Q: What is the target?

A: It is a metallopeptidase family protein from an unclassified Bacillota bacterium, possibly just one domain of it. The binder is a nanobody.

Q: Here are the starting sequences, each numbered sequentially rather than by an antibody scheme.

Target: MKIDEFSDYVVYVSEKEIPPILLRDLNMGIHVSPKRLEDNEEKDYYIMGEYIQDELGNQVVLYYGSFQYFLEDEPLNIWHKEIMDTIKHELIHHIEAMAGQEDLSFQEDIEVLNRKKSKQKKSRN

Nanobody: QVQLQESGGGLVQPGGSLRLSCAASGTTISSNGMGWYRQAPGKERELVASINNVGIANYAESVEGRFTISRDNVKNTLYLQMNSLKPEDTAMYYCRDYFYDSWGQGTQVTVSS

The two are predicted to dock like this:
Amino acid sequence: MKIDEFSDYVVYVSEKEIPPILLRDLNMGIHVSPKRLEDNEEKDYYIMGEYIQDELGNQVVLYYGSFQYFLEDEPLNIWHKEIMDTIKHELIHHIEAMAGQEDLSFQEDIEVLNRKKSKQKKSRN
Amino acid sequence: QVQLQESGGGLVQPGGSLRLSCAASGTTISSNGMGWYRQAPGKERELVASINNVGIANYAESVEGRFTISRDNVKNTLYLQMNSLKPEDTAMYYCRDYFYDSWGQGTQVTVSS
């Protein structure tokens, strides 16, 4: 999937497949980044999406570079499923943050909200 | 390379209006989330308004009802219409492209009698 197609599908999901109540208080919305983002602490883990809550706003970011690295030439239905699953996963973190009120620390919220994927390949023989 | 250039700032009296522009190059903004931010001297930069890739806008409470974010896809330009300006709106205003996480250099808005 090319990045423009990826961005268009993220728009489609946000508008047509996600109930508006789940987007409440997501004031920066759902956005695409071209980056491939590797996990700092786990080798060969790539971050597909993040829920970010800071002074600049609340957002969900999907990392196209991570999707491209993980999915490569998989069929579009696999890309669509992974995009939807990633968006839903990050929105669960947003909903938990809004509902949790006082029991979660800011740092614990950030650590819980990151979505990760692993891609490992065995060497031949 | 993405470049964002703000313009339209200036000195205005309380109750006045300004329209800020953010001309983009190196990206087509029609599919990008974008936002306007501001920073007053000695304060943290804060979100003023954002617009997602489908045109849904969100506003800081302090500006809701007074400011309007919009875009012109033909001119590849993001706008902030600022009405009923107050002295507390005095700040450097920045546009941000969320796709590349790029910032403009800013345009000054000063609301003073």
């Amino acid at each position: 999937m090319k990045i423009d197609e990826f961005s268009d599908y993220v728009v489609y999901v946000s508008e047509k497949e996600i109930p508006p109540i789940l987007l409440r208080d997501l004031n920066m919305g759902i956005h695409v980044s071209p980056k491939r983002l590797e996990d700092n602490e786990e080798k060969d883990y790539y971050i597909m999406g993040e829920y970010i809550q800071d002074e600049l706003g609340n957002q969900v970011v999907l990392y196209y570079g991570s999707f491209q690295y993980f999915l490569e030439d998989e069929p579009l239905n696999i890309w669509h499923k992974e995009i939807m699953d990633t968006i839903k996963h990050e929105l669960i973190h947003h909903i938990e943050a809004m509902a949790g009120q006082e029991d979660l620390s800011f740092q614990e919220d950030i650590e819980v909200l990151n979505r990760k994927k692993s891609k490992q390949k065995k060497s031949r023989n | 390379q993405v470049q964002l250039q703000e313009s339209g700032g200036g000195l205005v009296q309380p109750g006045g209006s300004l329209r800020l522009s953010c001309a983009a190059s190196g990206t087509t903004i029609s599919s990008n989330g974008m936002g306007w931010y501001r920073q007053a001297p000695g304060k943290e930069r804060e979100l003023v308004a954002s617009i997602n890739n489908v045109g849904i806008a969100n506003y800081a409470e302090s500006v809701e009802g007074r400011f309007t974010i919009s875009r012109d896809n033909v001119k590849n330009t993001l706008y902030l219409q600022m009405n009923s300006l107050k002295p507390e709106d005095t700040a450097m205003y920045y546009c941000r492209d969320y796709f590349y996480d790029s910032w403009g250099q800013g345009t000054q808005v000063t609301v003073s009698s």

Where does the nanobody sit?

A: Its CDR3 loop lies against the target's Ile3, Met28 and the stretch from His31 to Pro34, which is mostly strand. CDR2 reaches Val11 on a target helix and Asn27 in a loop, while the framework rests on the target's Asn27 and Leu56. All structures and outcomes here come from computational prediction, not measurement, and real binding may differ.

Q: Round one pairs Y98V with F99M in CDR3. What happens?

A: The variant is predicted to bind much more weakly than the start. The binder's Tyr98 lay against the target's Met28 and His31, and Phe99 against Ile3, Val32 and Pro34. No reliable pose emerges. Losing both rings probably costs nonpolar contact, though their shares cannot be separated.

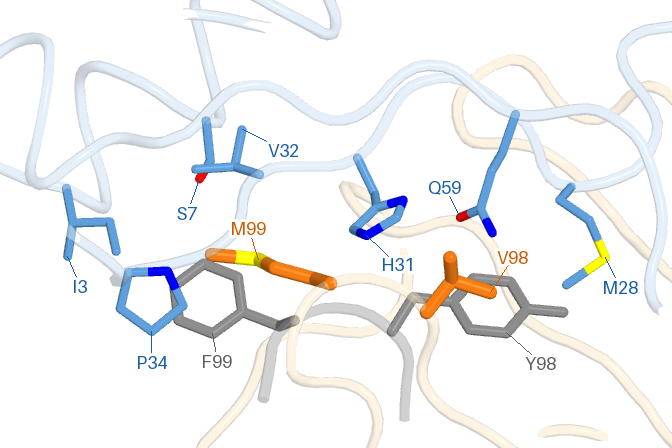
Y98V and F99M near target Ile3, Met28, His31, Val32 and Pro34, with old side chains gray, new ones orange and target residues blue. Each close-up shows one of several predicted models, with close polar atoms joined by dashes; the text counts only contacts that most of the models share.

Q: What about S50F in CDR2 together with F99Y?

A: Much weaker binding is predicted, with no dependable pose. Phenylalanine cannot make the hydrogen bond from the binder's Ser50 to the backbone of target Asn27, and tyrosine brings a hydroxyl to the nonpolar patch under Phe99. Either could be responsible.

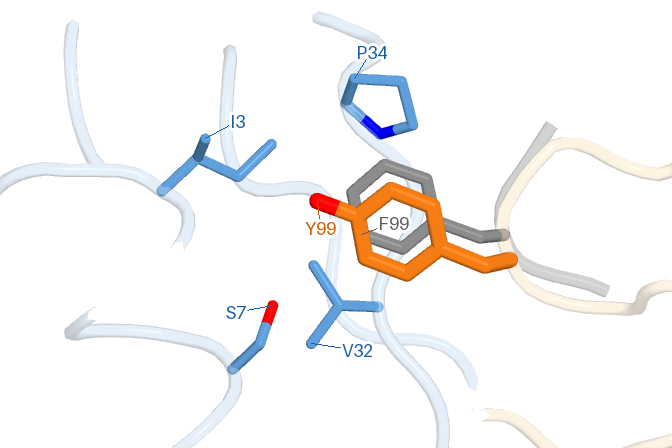
F99Y near target Ile3, Val32 and Pro34.

Q: And F99N alone?

A: It is predicted to bind more weakly, and its placement is uncertain. Small, polar asparagine presumably covers the target's Ile3, Val32 and Pro34 less well than the ring did.

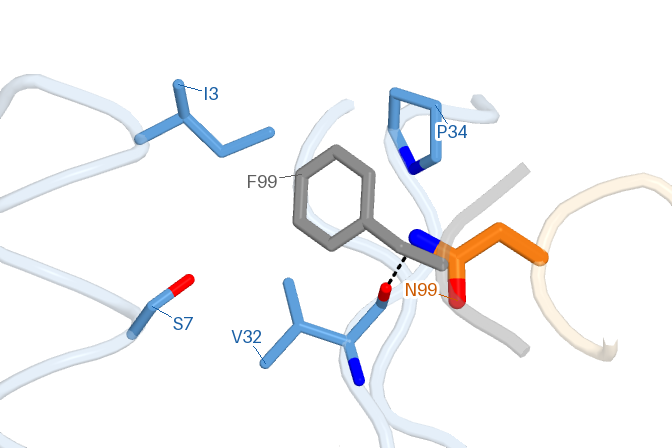
F99N beside target Ile3, Ser7, Val32 and Pro34.

Q: Round four is V54W, in CDR2. How does it fare?

A: The prediction is weaker binding, so the start remains the best design so far. The binder's Val54 rested on target Val11. Tryptophan may be too bulky against that helix, but there is no trustworthy pose to check.

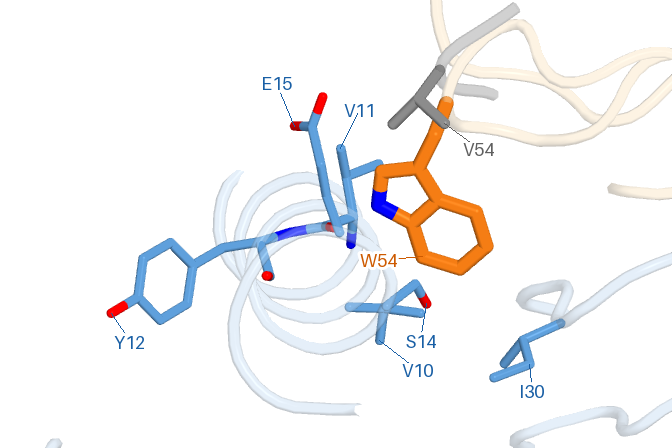
V54W laid onto the earlier pose, near target Val11, Ser14 and Glu15.

Q: What comes of S31R in CDR1 with F99Q?

A: This pair is predicted to bind more tightly, and both swaps carry forward. The binder's Ser31 had no steady contact, whereas Arg31 lies along the target's Asp4, Ser7 and Asp8, forming salt bridges with the aspartates. Gln99 only grazes the patch Phe99 covered.

The pose also shifts. The binder's Asn32 now meets target His31 and hydrogen-bonds to the Val32 backbone, while its Asn53 hydrogen-bonds to target Ser14. Charge pairing is a plausible source of the gain, but this round isolates neither swap.

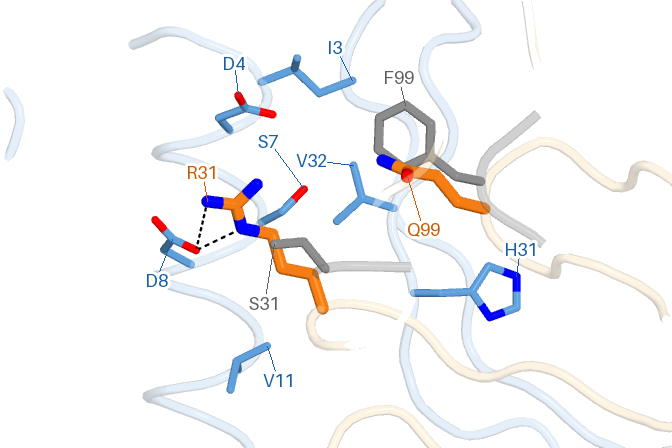
S31R and F99Q with target Ile3, Asp4, Ser7, Asp8 and Val32.

Q: What does S50R do to that design?

A: It is predicted to bind far more weakly, and no convincing pose is found. The binder's short Ser50 reached the backbone of target Asn27, and a long, charged arginine probably cannot fit the same space.

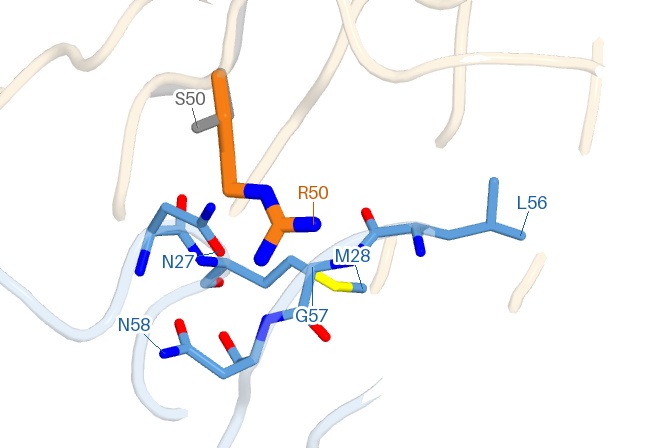
S50R laid onto the earlier pose, near target Asn27, Met28 and Leu56.

Q: How about R31H and N32F, both in CDR1?

A: Predicted binding is much weaker. The binder's new His31 merely brushes target Asp8 and Val11, and the salt bridges are gone. Phe32 loses the hydrogen bond to the target's Val32 backbone and hardly reaches its His31. Elsewhere, the binder's Ser50 gains contact with Asn27, but Tyr100 leaves Pro34. The lost polar links probably matter, though the cost cannot be divided between the swaps.

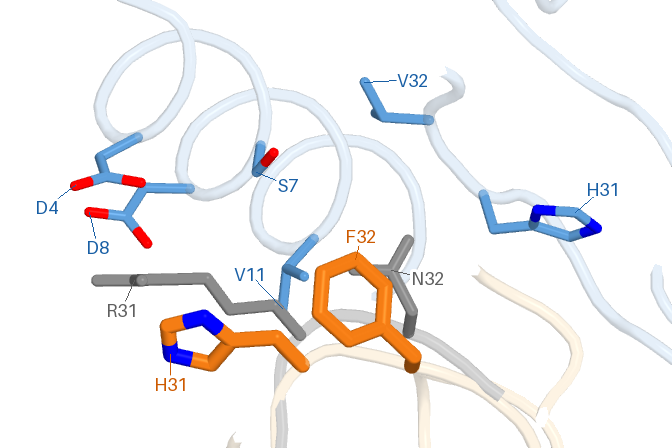
R31H and N32F near target Asp4, Asp8, Val11, His31 and Val32.

Q: Round eight combines R31K with Y98H. What is the result?

A: The combination is predicted to bind much more weakly, without a settled pose. Lysine keeps the charge but lacks arginine's broad, forked tip, which may suit the target's Asp4 and Asp8. Histidine shrinks the binder's Tyr98, which lay on target Met28 and His31 and bonded to the latter through its backbone. This does not show that lysine alone would be harmful.

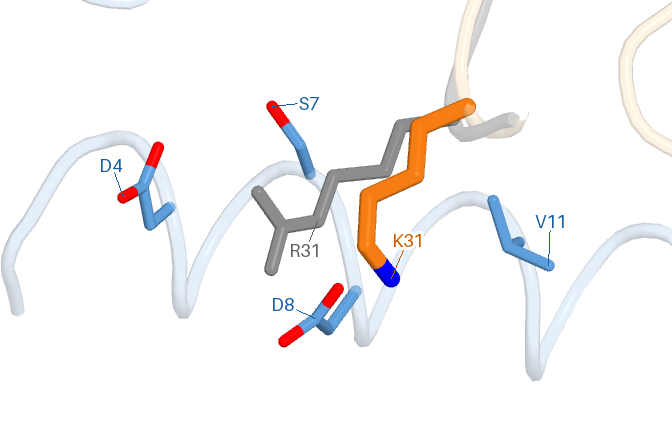
R31K laid onto the earlier pose, near target Asp4, Ser7 and Asp8.

Q: And N53Y in CDR2?

A: Far weaker binding is expected, again with no reliable pose. The binder's Asn53 nestled against target Ile30, hydrogen-bonding to its backbone and to Ser14. A tyrosine ring is probably too large for that spot between helix and strand.

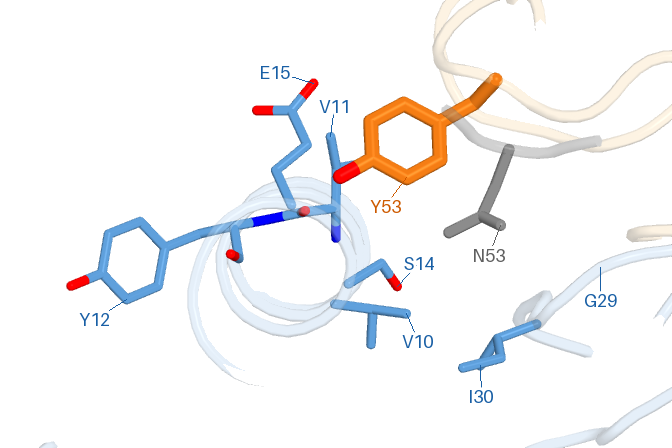
N53Y laid onto the earlier pose, near target Val11, Ser14 and Ile30.

Q: What happens with S50G?

A: It is predicted to bind much more weakly. Gly50 scarcely reaches target Asn27, the hydrogen bond disappears, and the binder's Arg31 loses its packing against Asp8. Glycine adds no bulk, so crowding cannot explain every loss at this position. The serine hydroxyl itself seems valuable.

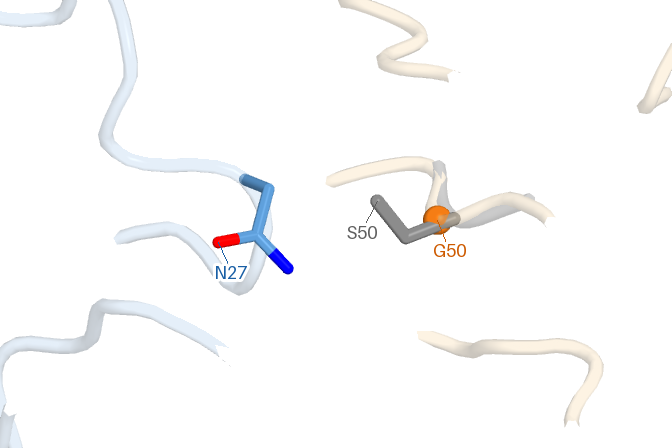
S50G beside target Asn27.

Q: Round eleven is N58Y, in CDR2. What does it do?

A: Tighter binding is predicted, making this the best design so far. The binder's Asn58 and its replacement both lie against target Asn27. A flat ring may cover that residue's amide better, but with the partner unchanged, the contacts do not really explain the gain.

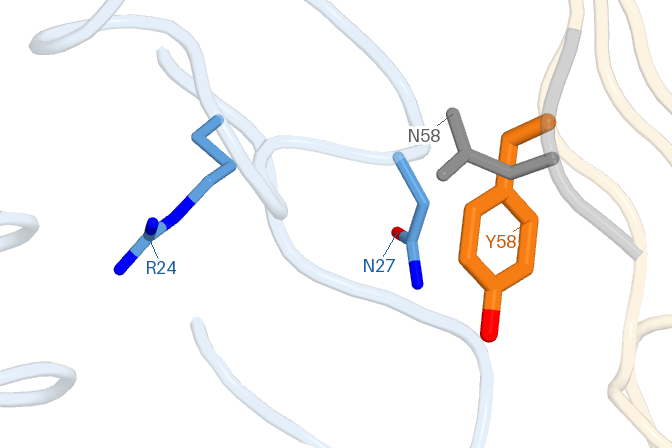
N58Y near target Arg24 and Asn27.

Q: What about S50P with Y100D?

A: Together they are predicted to bind far more weakly, and the pose is unresolved. Proline removes the binder's hydroxyl bond to target Asn27 and constrains the backbone. Aspartate puts a charge where the Tyr100 ring lay on target Pro34. Both are plausible causes.

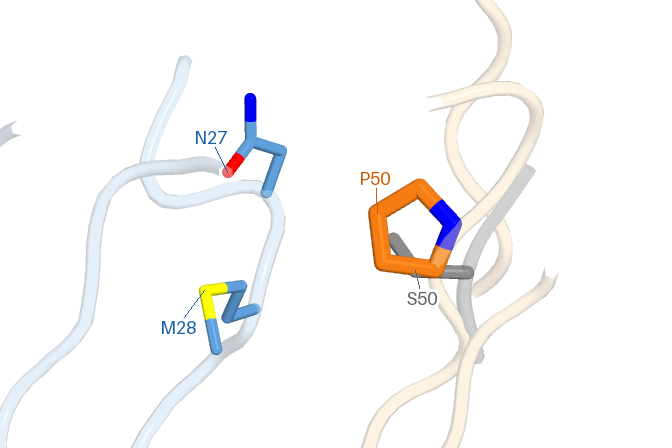
S50P laid onto the earlier pose, near target Asn27 and Met28.

Q: And Q99F?

A: This variant is predicted to bind more tightly and becomes the best design so far. Where the binder's Gln99 made only glancing contact, the restored Phe99 settles on the target's Ile3, Val32 and Pro34, a nonpolar surface suited to its ring. That suggests round five's gain came from Arg31, despite the glutamine.

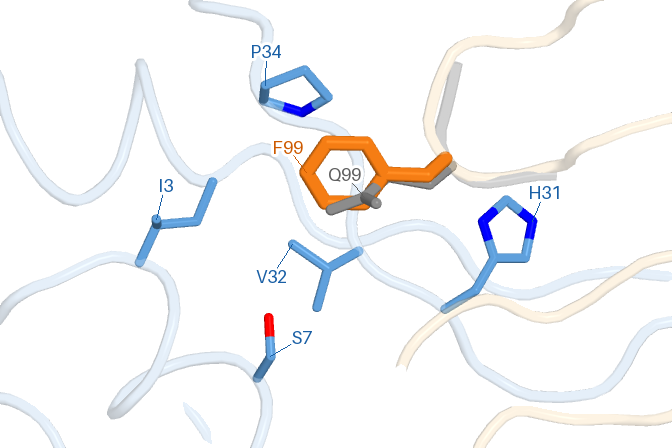
Q99F with target Ile3, Val32 and Pro34.

Q: How do Y58P and Y100I fare together?

A: The prediction is much weaker binding, with no credible pose. The binder gives up the rings that rested on target Asn27 and Pro34, and proline may also distort the strand after the CDR2 turn. Neither swap can be singled out.

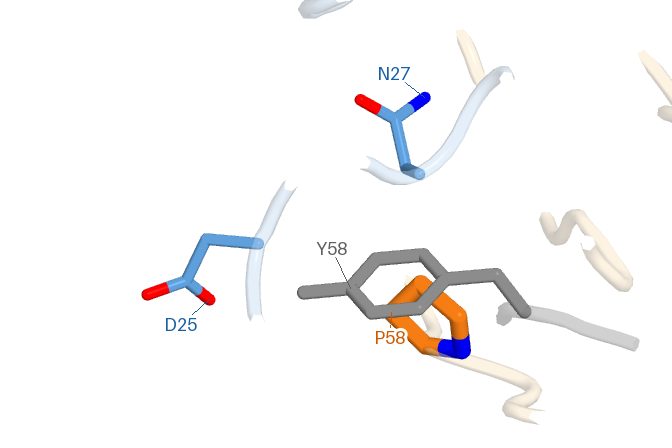
Y58P near target Asp25 and Asn27.

Q: What does N53D do?

A: It is predicted to bind more weakly. In the best design so far, the binder's Asn53 touches target Val11 and hydrogen-bonds to the Ile30 backbone. Asp53 trades these for a hydrogen bond to Ser14. Its shape is similar, but it lacks the amide's hydrogen donor, and its charge may be unwelcome near the target's Glu15.

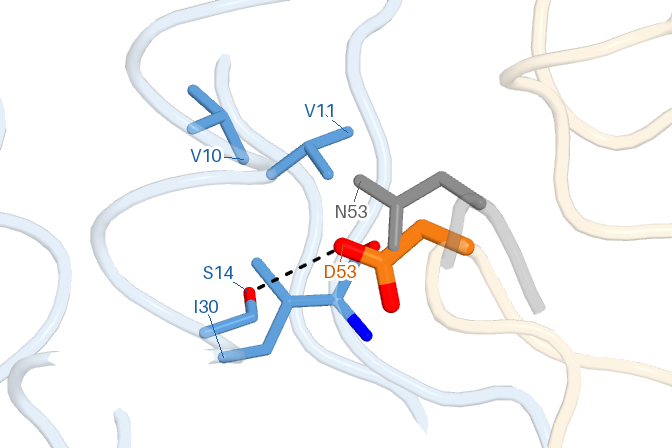
N53D near target Val11, Ser14 and Ile30.

Q: Round sixteen pairs N52F with Y58H in CDR2. What happens?

A: The pair is predicted to bind more tightly, and both swaps are kept. The binder's Asn52 only skimmed the target's Met28 and Gly29, whereas Phe52 lies against them, perhaps because glycine leaves room for a ring. His58 stays on target Asn27. The binder's Asn53 gains contact with Glu15 and loses its bond to Ile30, so that bond appears dispensable. The added packing is a likely benefit, but neither swap is tested alone.

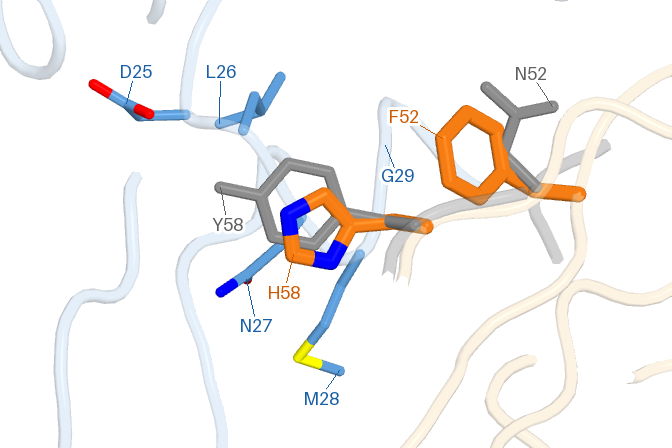
N52F and Y58H with target Asn27, Met28 and Gly29.

Q: Which design is best overall?

A: The one from round sixteen, which differs from the start by S31R, N52F and N58H. It is predicted to bind much more tightly than the start, and its modelled interface is confident.

Its sequence is: QVQLQESGGGLVQPGGSLRLSCAASGTTISRNGMGWYRQAPGKERELVASIFNVGIAHYAESVEGRFTISRDNVKNTLYLQMNSLKPEDTAMYYCRDYFYDSWGQGTQVTVSS

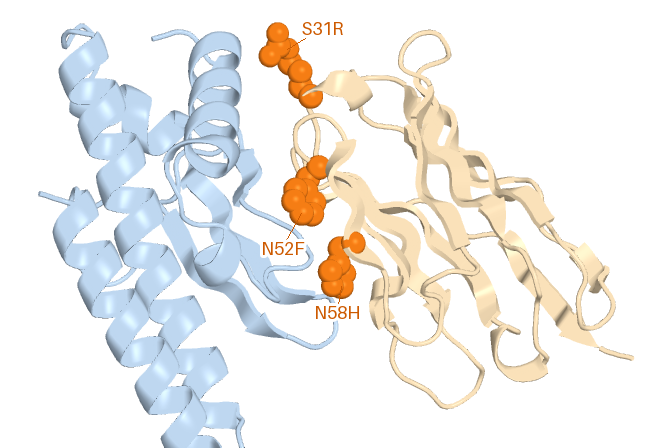
The whole final complex, target pale blue and binder pale orange, with side chains that differ from the start as orange spheres.

Q: What does this target want from a binder?

A: The predictions favor arginine at binder position 31, facing the target's acidic Asp4 and Asp8, and phenylalanine at 99, covering Ile3, Val32 and Pro34. They favor a small hydroxyl at 50 for the Asn27 backbone and a neutral amide at 53 near Ser14.

Rings suit binder position 58, against target Asn27, and probably 52, over Met28 and Gly29. The binder's Tyr98 and Tyr100 seem worth keeping, though they are only ever changed in paired swaps. Framework residues Tyr37, Arg45 and Trp103 meet target Leu56, and Leu47 meets Asn27, but these go untested.

The predictions argue against bulky side chains at binder positions 50, 53 and 54, glycine at 50, a negative charge at 53 and polar amides at 99.